Client: The target is the DUF167 domain-containing protein from Ferroplasma sp.

Target sequence: MANYINVHVHRGKSGISPGKEWYDVYTMEPFENNRANRDIINQLSKYFNIDYRSIEIARGPTSRKKVIKIND

Starting nanobody sequence: EVQLLESGGGLVQPGGSLRLSCAASGRTDGLTFMAWFRQAPGKERELVSEISDDGNTYYADSVKGRFTISRDNSKNTLYLQMNSLKPEDTAVYYCNAIIMRGRSADSYWGQGTLVTVSS

Backbone model:
């Protein structure tokens, strides 16, 4: 069963904070060349203790607001 | 609770242009993403272009430089300007809207409009 979560991306020291409306994900990686998106996926993998291949950005690949699909 | 109606599809020659429209009605406040998807015969539906409520845009590599997504907030209408059309662009084009509520998202779809690019 796939789960979808809302994420807001911020520039800053790597970390994830669950909020009421979304997960706040911080990255020092640039938003170009898919670097931030790869870092966000890696951070979510560690946070939820799931394989990174189960995580994809479903919506907002170029936006700080993202919908993340998790297949577990 | 959100209704999406696409228009503007049709038959066009290679190299031609079309402008797709998607009129949104109902409870349209809070739309975070609006997007165009397309589905060619025998293929999976694919994301073509997306515009977020902060104005950021996304384009699939296959359409970059040829397609332009825009939104008129006063008319609650999403547009896709398609230039330099190729036979490979032939598909049913669908309007999509996402409302983010809490940590989850609701997705709404239109019925689609057919674009055929053929000599």
């Amino acid at each position: 069963m796939a789960n979808y979560i809302n994420v807001h991306v911020h520039r800053g020291k790597s970390g994830i904070s669950p909020g009421k409306e979304w997960y706040d994900v911080y990255t020092m990686e640039p938003f170009e060349n898919n670097r931030a998106n790869r870092d966000i996926i890696n951070q979510l993998s560690k946070y939820f203790n799931i394989d990174y291949r189960s995580i994809e950005i479903a919506r907002g690949p170029t936006s700080r607001k993202k919908v993340i699909k998790i297949n577990d | 609770e959100v209704q999406l109606l696409e228009s503007g599809g049709g038959l066009v020659q290679p190299g031609g242009s079309l402008r797709l429209s998607c009129a949104a009605s109902g409870r349209t406040d809070g739309l975070t993403f609006m997007a165009w998807f397309r589905q060619a015969p025998g293929k999976e539906r694919e994301l073509v272009s997306e515009i977020s409520d902060d104005g950021n845009t996304y384009y699939a590599d296959s359409v970059k430089g040829r397609f332009t997504i825009s939104r008129d907030n006063s008319k609650n209408t999403l547009y896709l300007q398609m230039n330099s059309l190729k036979p490979e662009d032939t598909a049913v084009y669908y309007c999509n809207a996402i409302i983010m509520r809490g940590r989850s998202a609701d997705s709404y779809w239109g019925q689609g409009t057919l674009v055929t690019v053929s000599s």

Consultant: Every structure and binding effect we discuss is a computed prediction, not a measurement.

Client: Numbering each chain sequentially, the first step is M100Q in the binder's CDR3. Would it improve our hit?

Consultant: Yes, a large predicted improvement. The starting design has no reliable placement on the target, whereas Q100 rests against target N6 and hydrogen-bonds to the backbone of target E21. A polar tip probably anchors the loop in a way methionine cannot. This becomes the reference, the best design so far, on which we build.

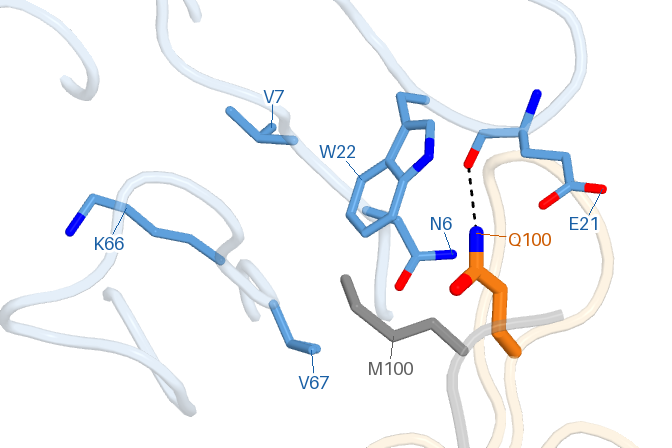
M100Q near target N6, E21 and W22, with the old side chain gray, the new one orange and target residues blue. Each close-up shows one of several predicted models, with close polar atoms joined by dashes; a bond that most other predictions lack is treated as absent in the text.

Client: Could E50R in CDR2 boost binding?

Consultant: No, predicted binding drops sharply. Binder E50 lies against target R59 and hydrogen-bonds to the backbone of target G60. With arginine, no convincing complex forms, plausibly because positive charges now face each other. We keep E50.

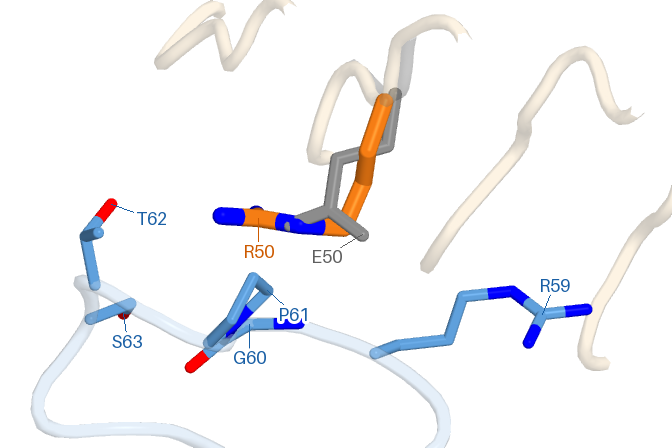
E50R laid onto the reference's pose, near target R59, G60 and P61.

Client: Do Y58L in CDR2, with R103V and A105N in CDR3, cost us anything?

Consultant: Yes, much predicted binding is lost. L58 keeps target P61 but lets go of T62. Binder R103 spreads over target P18, G19 and E21 through Y23, of which valine retains only E21. N105 trades a backbone bond with target Y4 for a hydrogen bond to N6. Salt bridges gained elsewhere don't compensate, and no swap can be blamed alone. The reference stands.

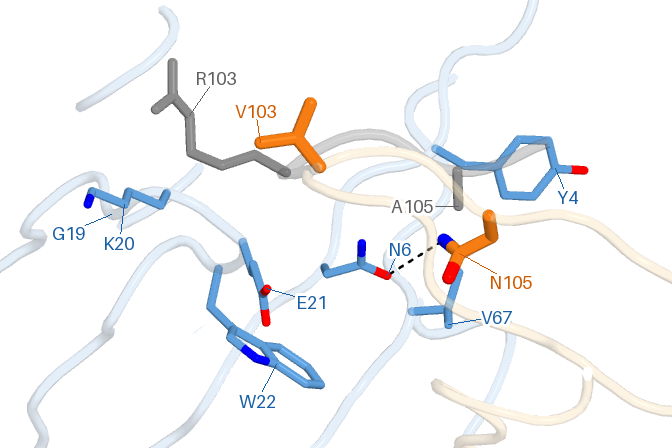
R103V and A105N near target Y4, N6, G19 and E21.

Client: Would F33D in CDR1 improve on the reference?

Consultant: No, a large predicted setback. The binder's F33 ring covers target R59, G60 and V67, while aspartate only grazes R59 and V67. An acid near arginine sounds attractive, but this spot seems to need a broad packing surface, so we discard the swap.

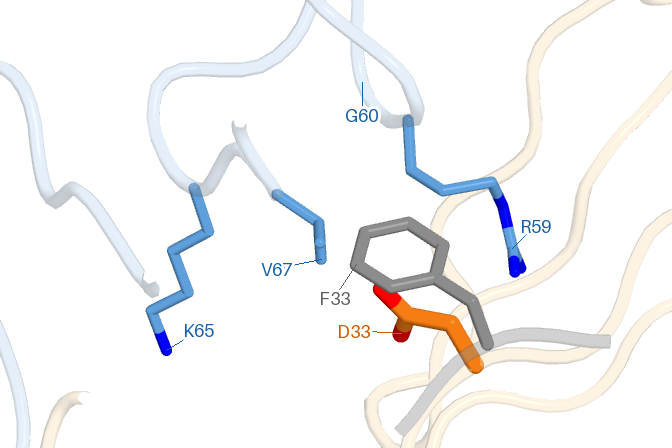
F33D near target R59, G60, K65 and V67.

Client: Could R103E strengthen binding?

Consultant: No, it is expected to weaken it greatly. Binder R103 pairs its backbone with target N6, lies along the stretch from P18 to Y23 and bonds to the G19 backbone. The glutamate variant has no dependable pose, perhaps because it is shorter and repelled by target E21. The reference is unchanged.

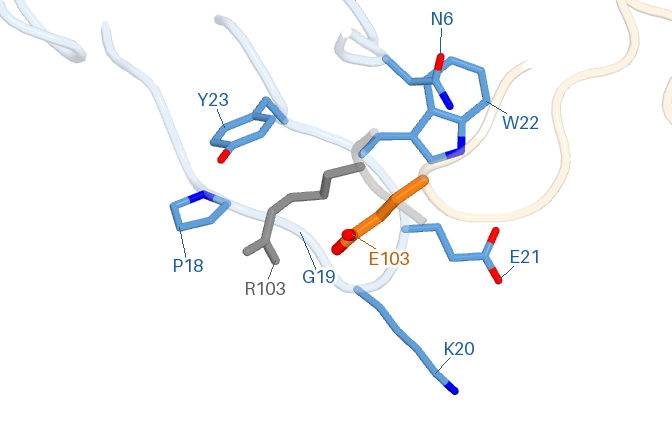
R103E near target N6 and P18 through Y23.

Client: Does I98M in CDR3 cost us any binding?

Consultant: No, it gains predicted binding. M98 keeps isoleucine's contacts with target R59 and V67 and also reaches Y4. The longer, flexible chain apparently spans these strand residues better, even though binder L47 comes off target P61 and binder N96 off target R59. M98 joins the reference.

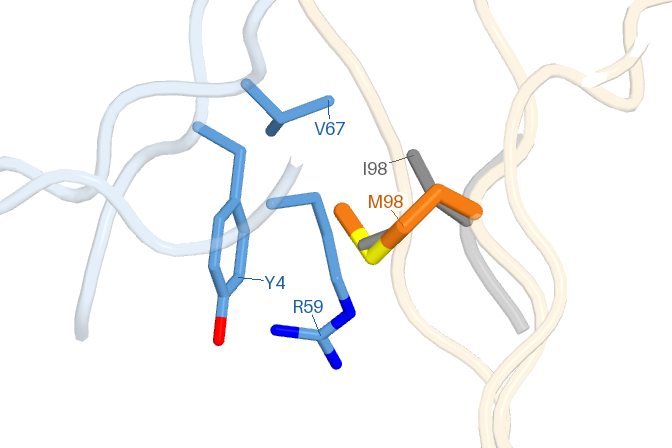
I98M near target Y4, R59 and V67.

Client: Would a variant with E50N, T57N and S107V make a better hit?

Consultant: No, the prediction is a severe setback. In the reference, binder E50 engages target R59 and G60, binder T57 brushes target T62, and binder S107 sits against target Y4. The variant cannot be placed with confidence. Losing the acid at 50 is a plausible cause, but the swaps aren't separated. None is kept.

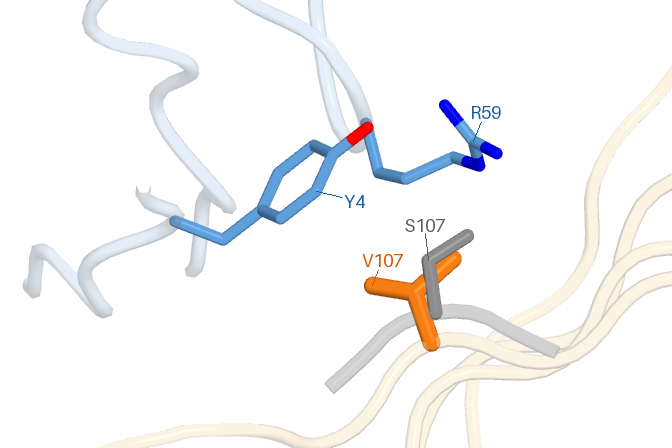
S107V laid onto the reference's pose, near target Y4 and R59.

Client: Could E50A, Y58W and S104T together boost binding?

Consultant: No, modelled binding falls steeply. Besides E50's contacts, this puts at stake binder Y58's packing against target P61 and T62, and binder S104's backbone bond to target N6. No trustworthy pose emerges to show what survives. Removing E50 is again a suspect, though either bulkier replacement could contribute. We stay with the reference.

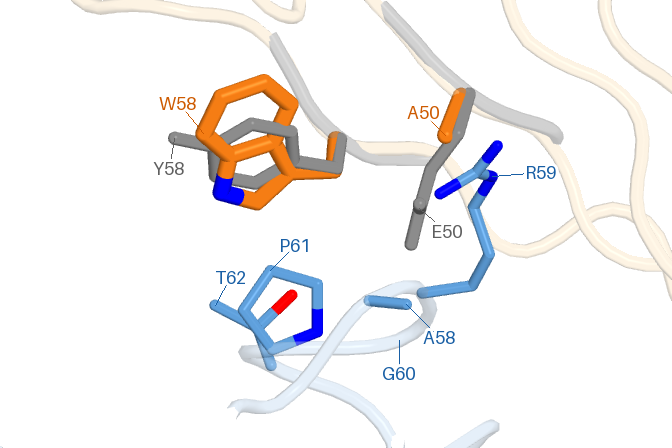
Y58W and E50A laid onto the reference's pose, near target R59 through T62.

Client: Do T32Q in CDR1 and Y58P cost us anything?

Consultant: No cost; predicted binding holds about level. Binder T32 has no steady contact, while Q32 hydrogen-bonds to target N6. P58 leaves target P61 and only skims T62, but binder D54 and N56 gain hydrogen bonds to target S63 and the T62 backbone, respectively. Gains and losses may cancel, and neither swap is carried forward.

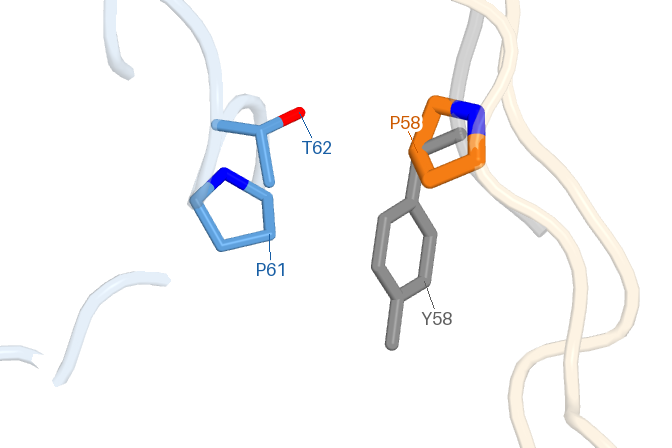
Y58P near target P61 and T62.

Client: Would A105G improve our hit?

Consultant: No, a predicted setback. Both alanine and glycine pair backbones with target Y4, so the contacts don't explain it. Glycine's flexibility may make that pairing costlier to hold. The reference stays.

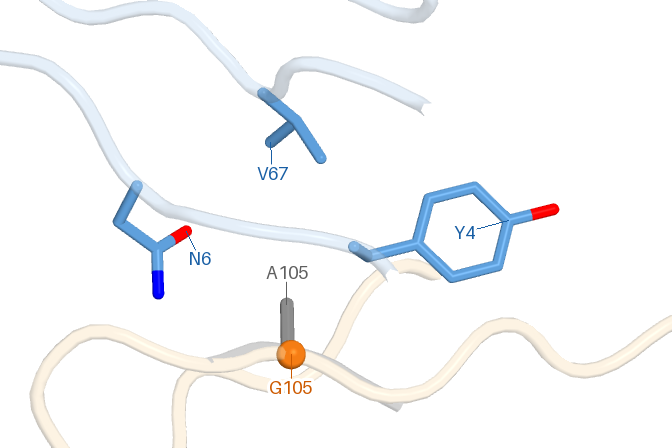
A105G near target Y4, N6 and V67.

Client: Could A105G boost binding when paired with G102D?

Consultant: No, computed binding is greatly reduced. Binder G102 bonds through its backbone to target N6, whereas D102 sits close to target E21, where like charges probably repel. G105 loses the pairing with target Y4, and binder M98, Q100 and R103 shed contacts too. That suggests wider disruption of CDR3 than A105G causes alone. We take neither.

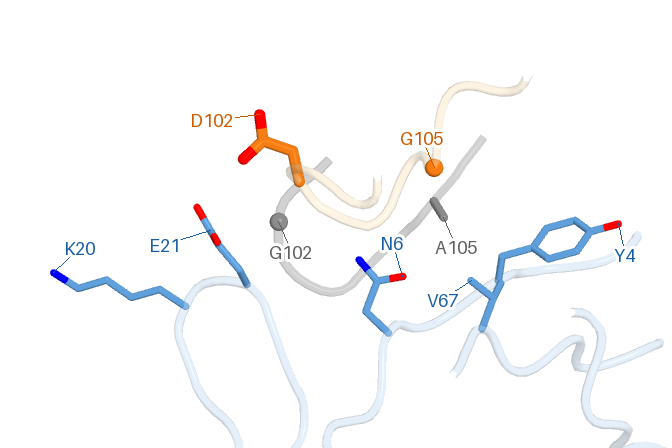
G102D and A105G near target Y4, N6 and E21.

Client: Is there a cost to Y58N with A105S?

Consultant: No, the pair gains predicted binding. N58 still rests on target P61 and replaces tyrosine's packing against T62 with a hydrogen bond. S105 keeps alanine's backbone pairing with target Y4 and adds a hydrogen bond to N6. Either compact polar side chain could account for the gain, and both enter the reference.

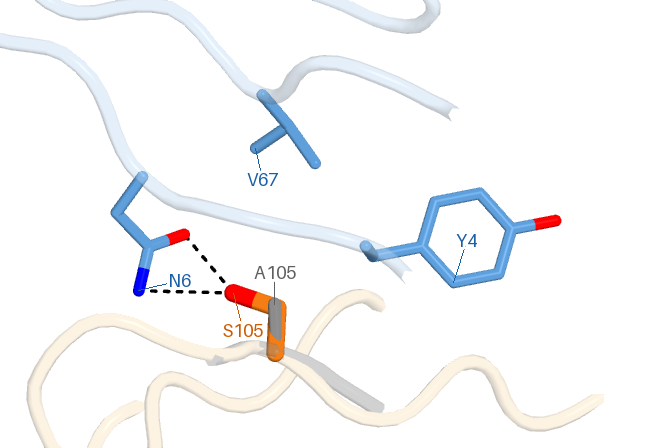
A105S near target Y4, N6 and V67.

Client: Would trading that reference for the S105V variant help?

Consultant: No, a large setback in the prediction. V105 keeps the backbone pairing and presses against target Y4, I5, N6 and V67. However, serine's hydrogen bond to N6 disappears, as do backbone bonds from binder G102 and R103 to that residue. The branched, nonpolar chain seems to disturb this polar network, despite new bonds from binder Q100 and D53. We keep S105.

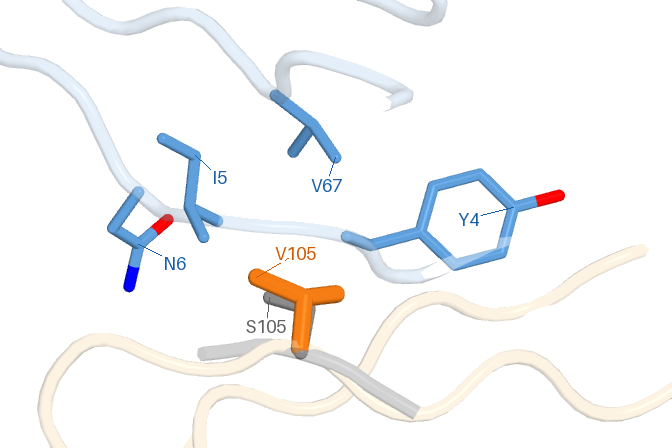
S105V near target Y4, I5, N6 and V67.

Client: Could S105F boost binding?

Consultant: No, predicted binding is far weaker. Where serine bonds to target Y4 and N6, phenylalanine leaves the binder without a credible docking position. There is probably no room for a ring where the backbones approach so closely. Serine stays.

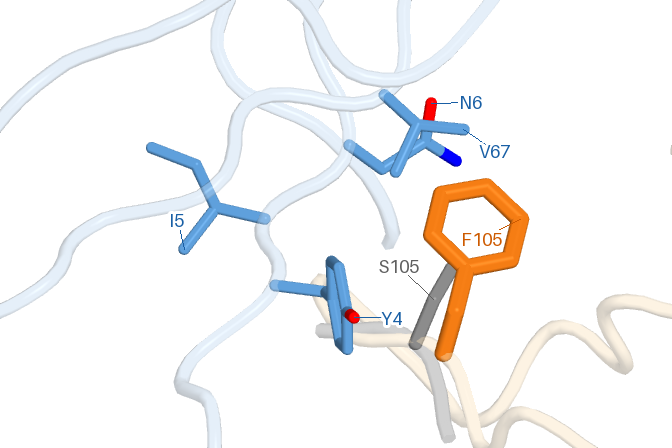
S105F near target Y4, I5, N6 and V67.

Client: Do F33Y, Q100K and R103K cost us anything?

Consultant: No, they gain predicted binding. Y33 preserves the ring's packing and adds a hydrogen bond to the backbone of target K65. K100 keeps glutamine's contacts with target N6, W22 and the E21 backbone, and adds a salt bridge to E21. K103 reproduces arginine's contacts. The new bonds are plausible contributors, though no swap is isolated. All three go into the reference.

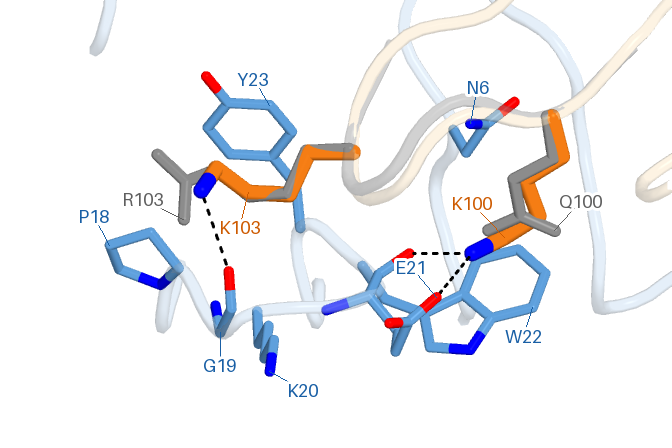
R103K and Q100K near target N6, G19, E21 and W22.

Client: Would E50D improve our hit?

Consultant: No, a large predicted setback. Aspartate keeps the charge but hardly reaches target R59 and loses the bond to the G60 backbone. Binder Y33 also slips off target G60, and binder N58 loses its bond to target T62. Glutamate's length appears to matter, so E50 remains.

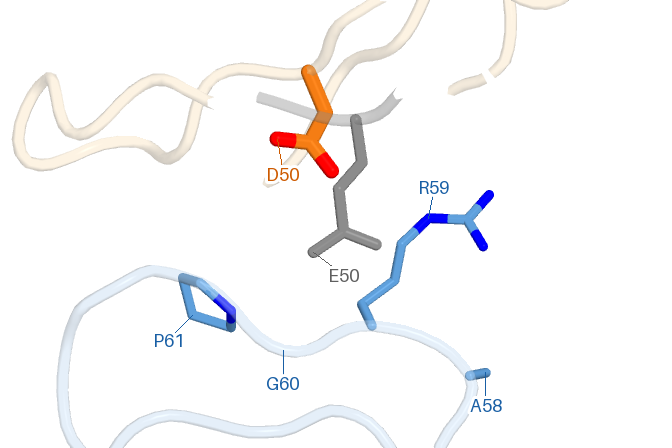
E50D near target A58, R59, G60 and P61.

Client: Which design comes out best overall?

Consultant: The one carrying F33Y, Y58N, I98M, M100K (by way of glutamine), R103K and A105S. It is predicted to bind far better than the start, with a confidently modelled interface.

Final sequence: EVQLLESGGGLVQPGGSLRLSCAASGRTDGLTYMAWFRQAPGKERELVSEISDDGNTNYADSVKGRFTISRDNSKNTLYLQMNSLKPEDTAVYYCNAMIKRGKSSDSYWGQGTLVTVSS

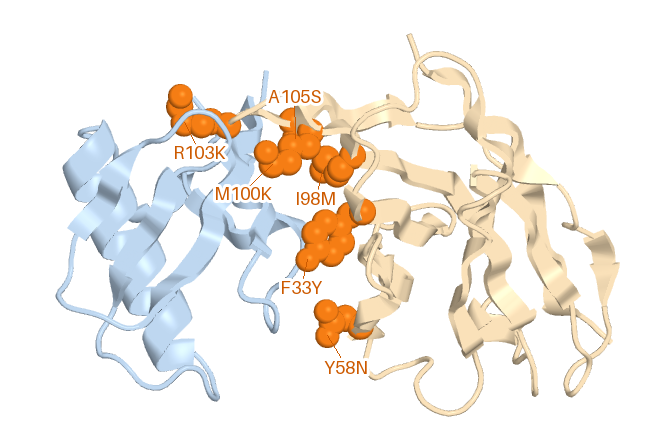
The whole final complex, with the target pale blue, the binder pale orange and side chains that differ from the start as orange spheres.

Client: What does this target want from a binder?

Consultant: The predictions favor a CDR3 whose backbone pairs with the target strand at Y4 and N6. Binder position 105 should be small, with serine in the best design; glycine, valine and phenylalanine each set it back. Near target E21 and W22, they favor long hydrogen-bond donors: glutamine or lysine at binder 100, and arginine or lysine at 103. They disfavor an acid at 103, and probably at 102.

Around target R59, G60 and V67, they favor an aromatic ring at binder 33 over aspartate, methionine at 98, and glutamate at 50, where even shortening the acid is costly. Binder 58, facing target P61 and T62, seems more tolerant, with asparagine in the best design. Support for binder Y33, N58, K100 and K103 comes only from combined swaps. Above all, the predictions favor preserving E50's reach and the backbone bonds along CDR3, since extra packing or salt bridges elsewhere do not appear to make up for disrupting that loop.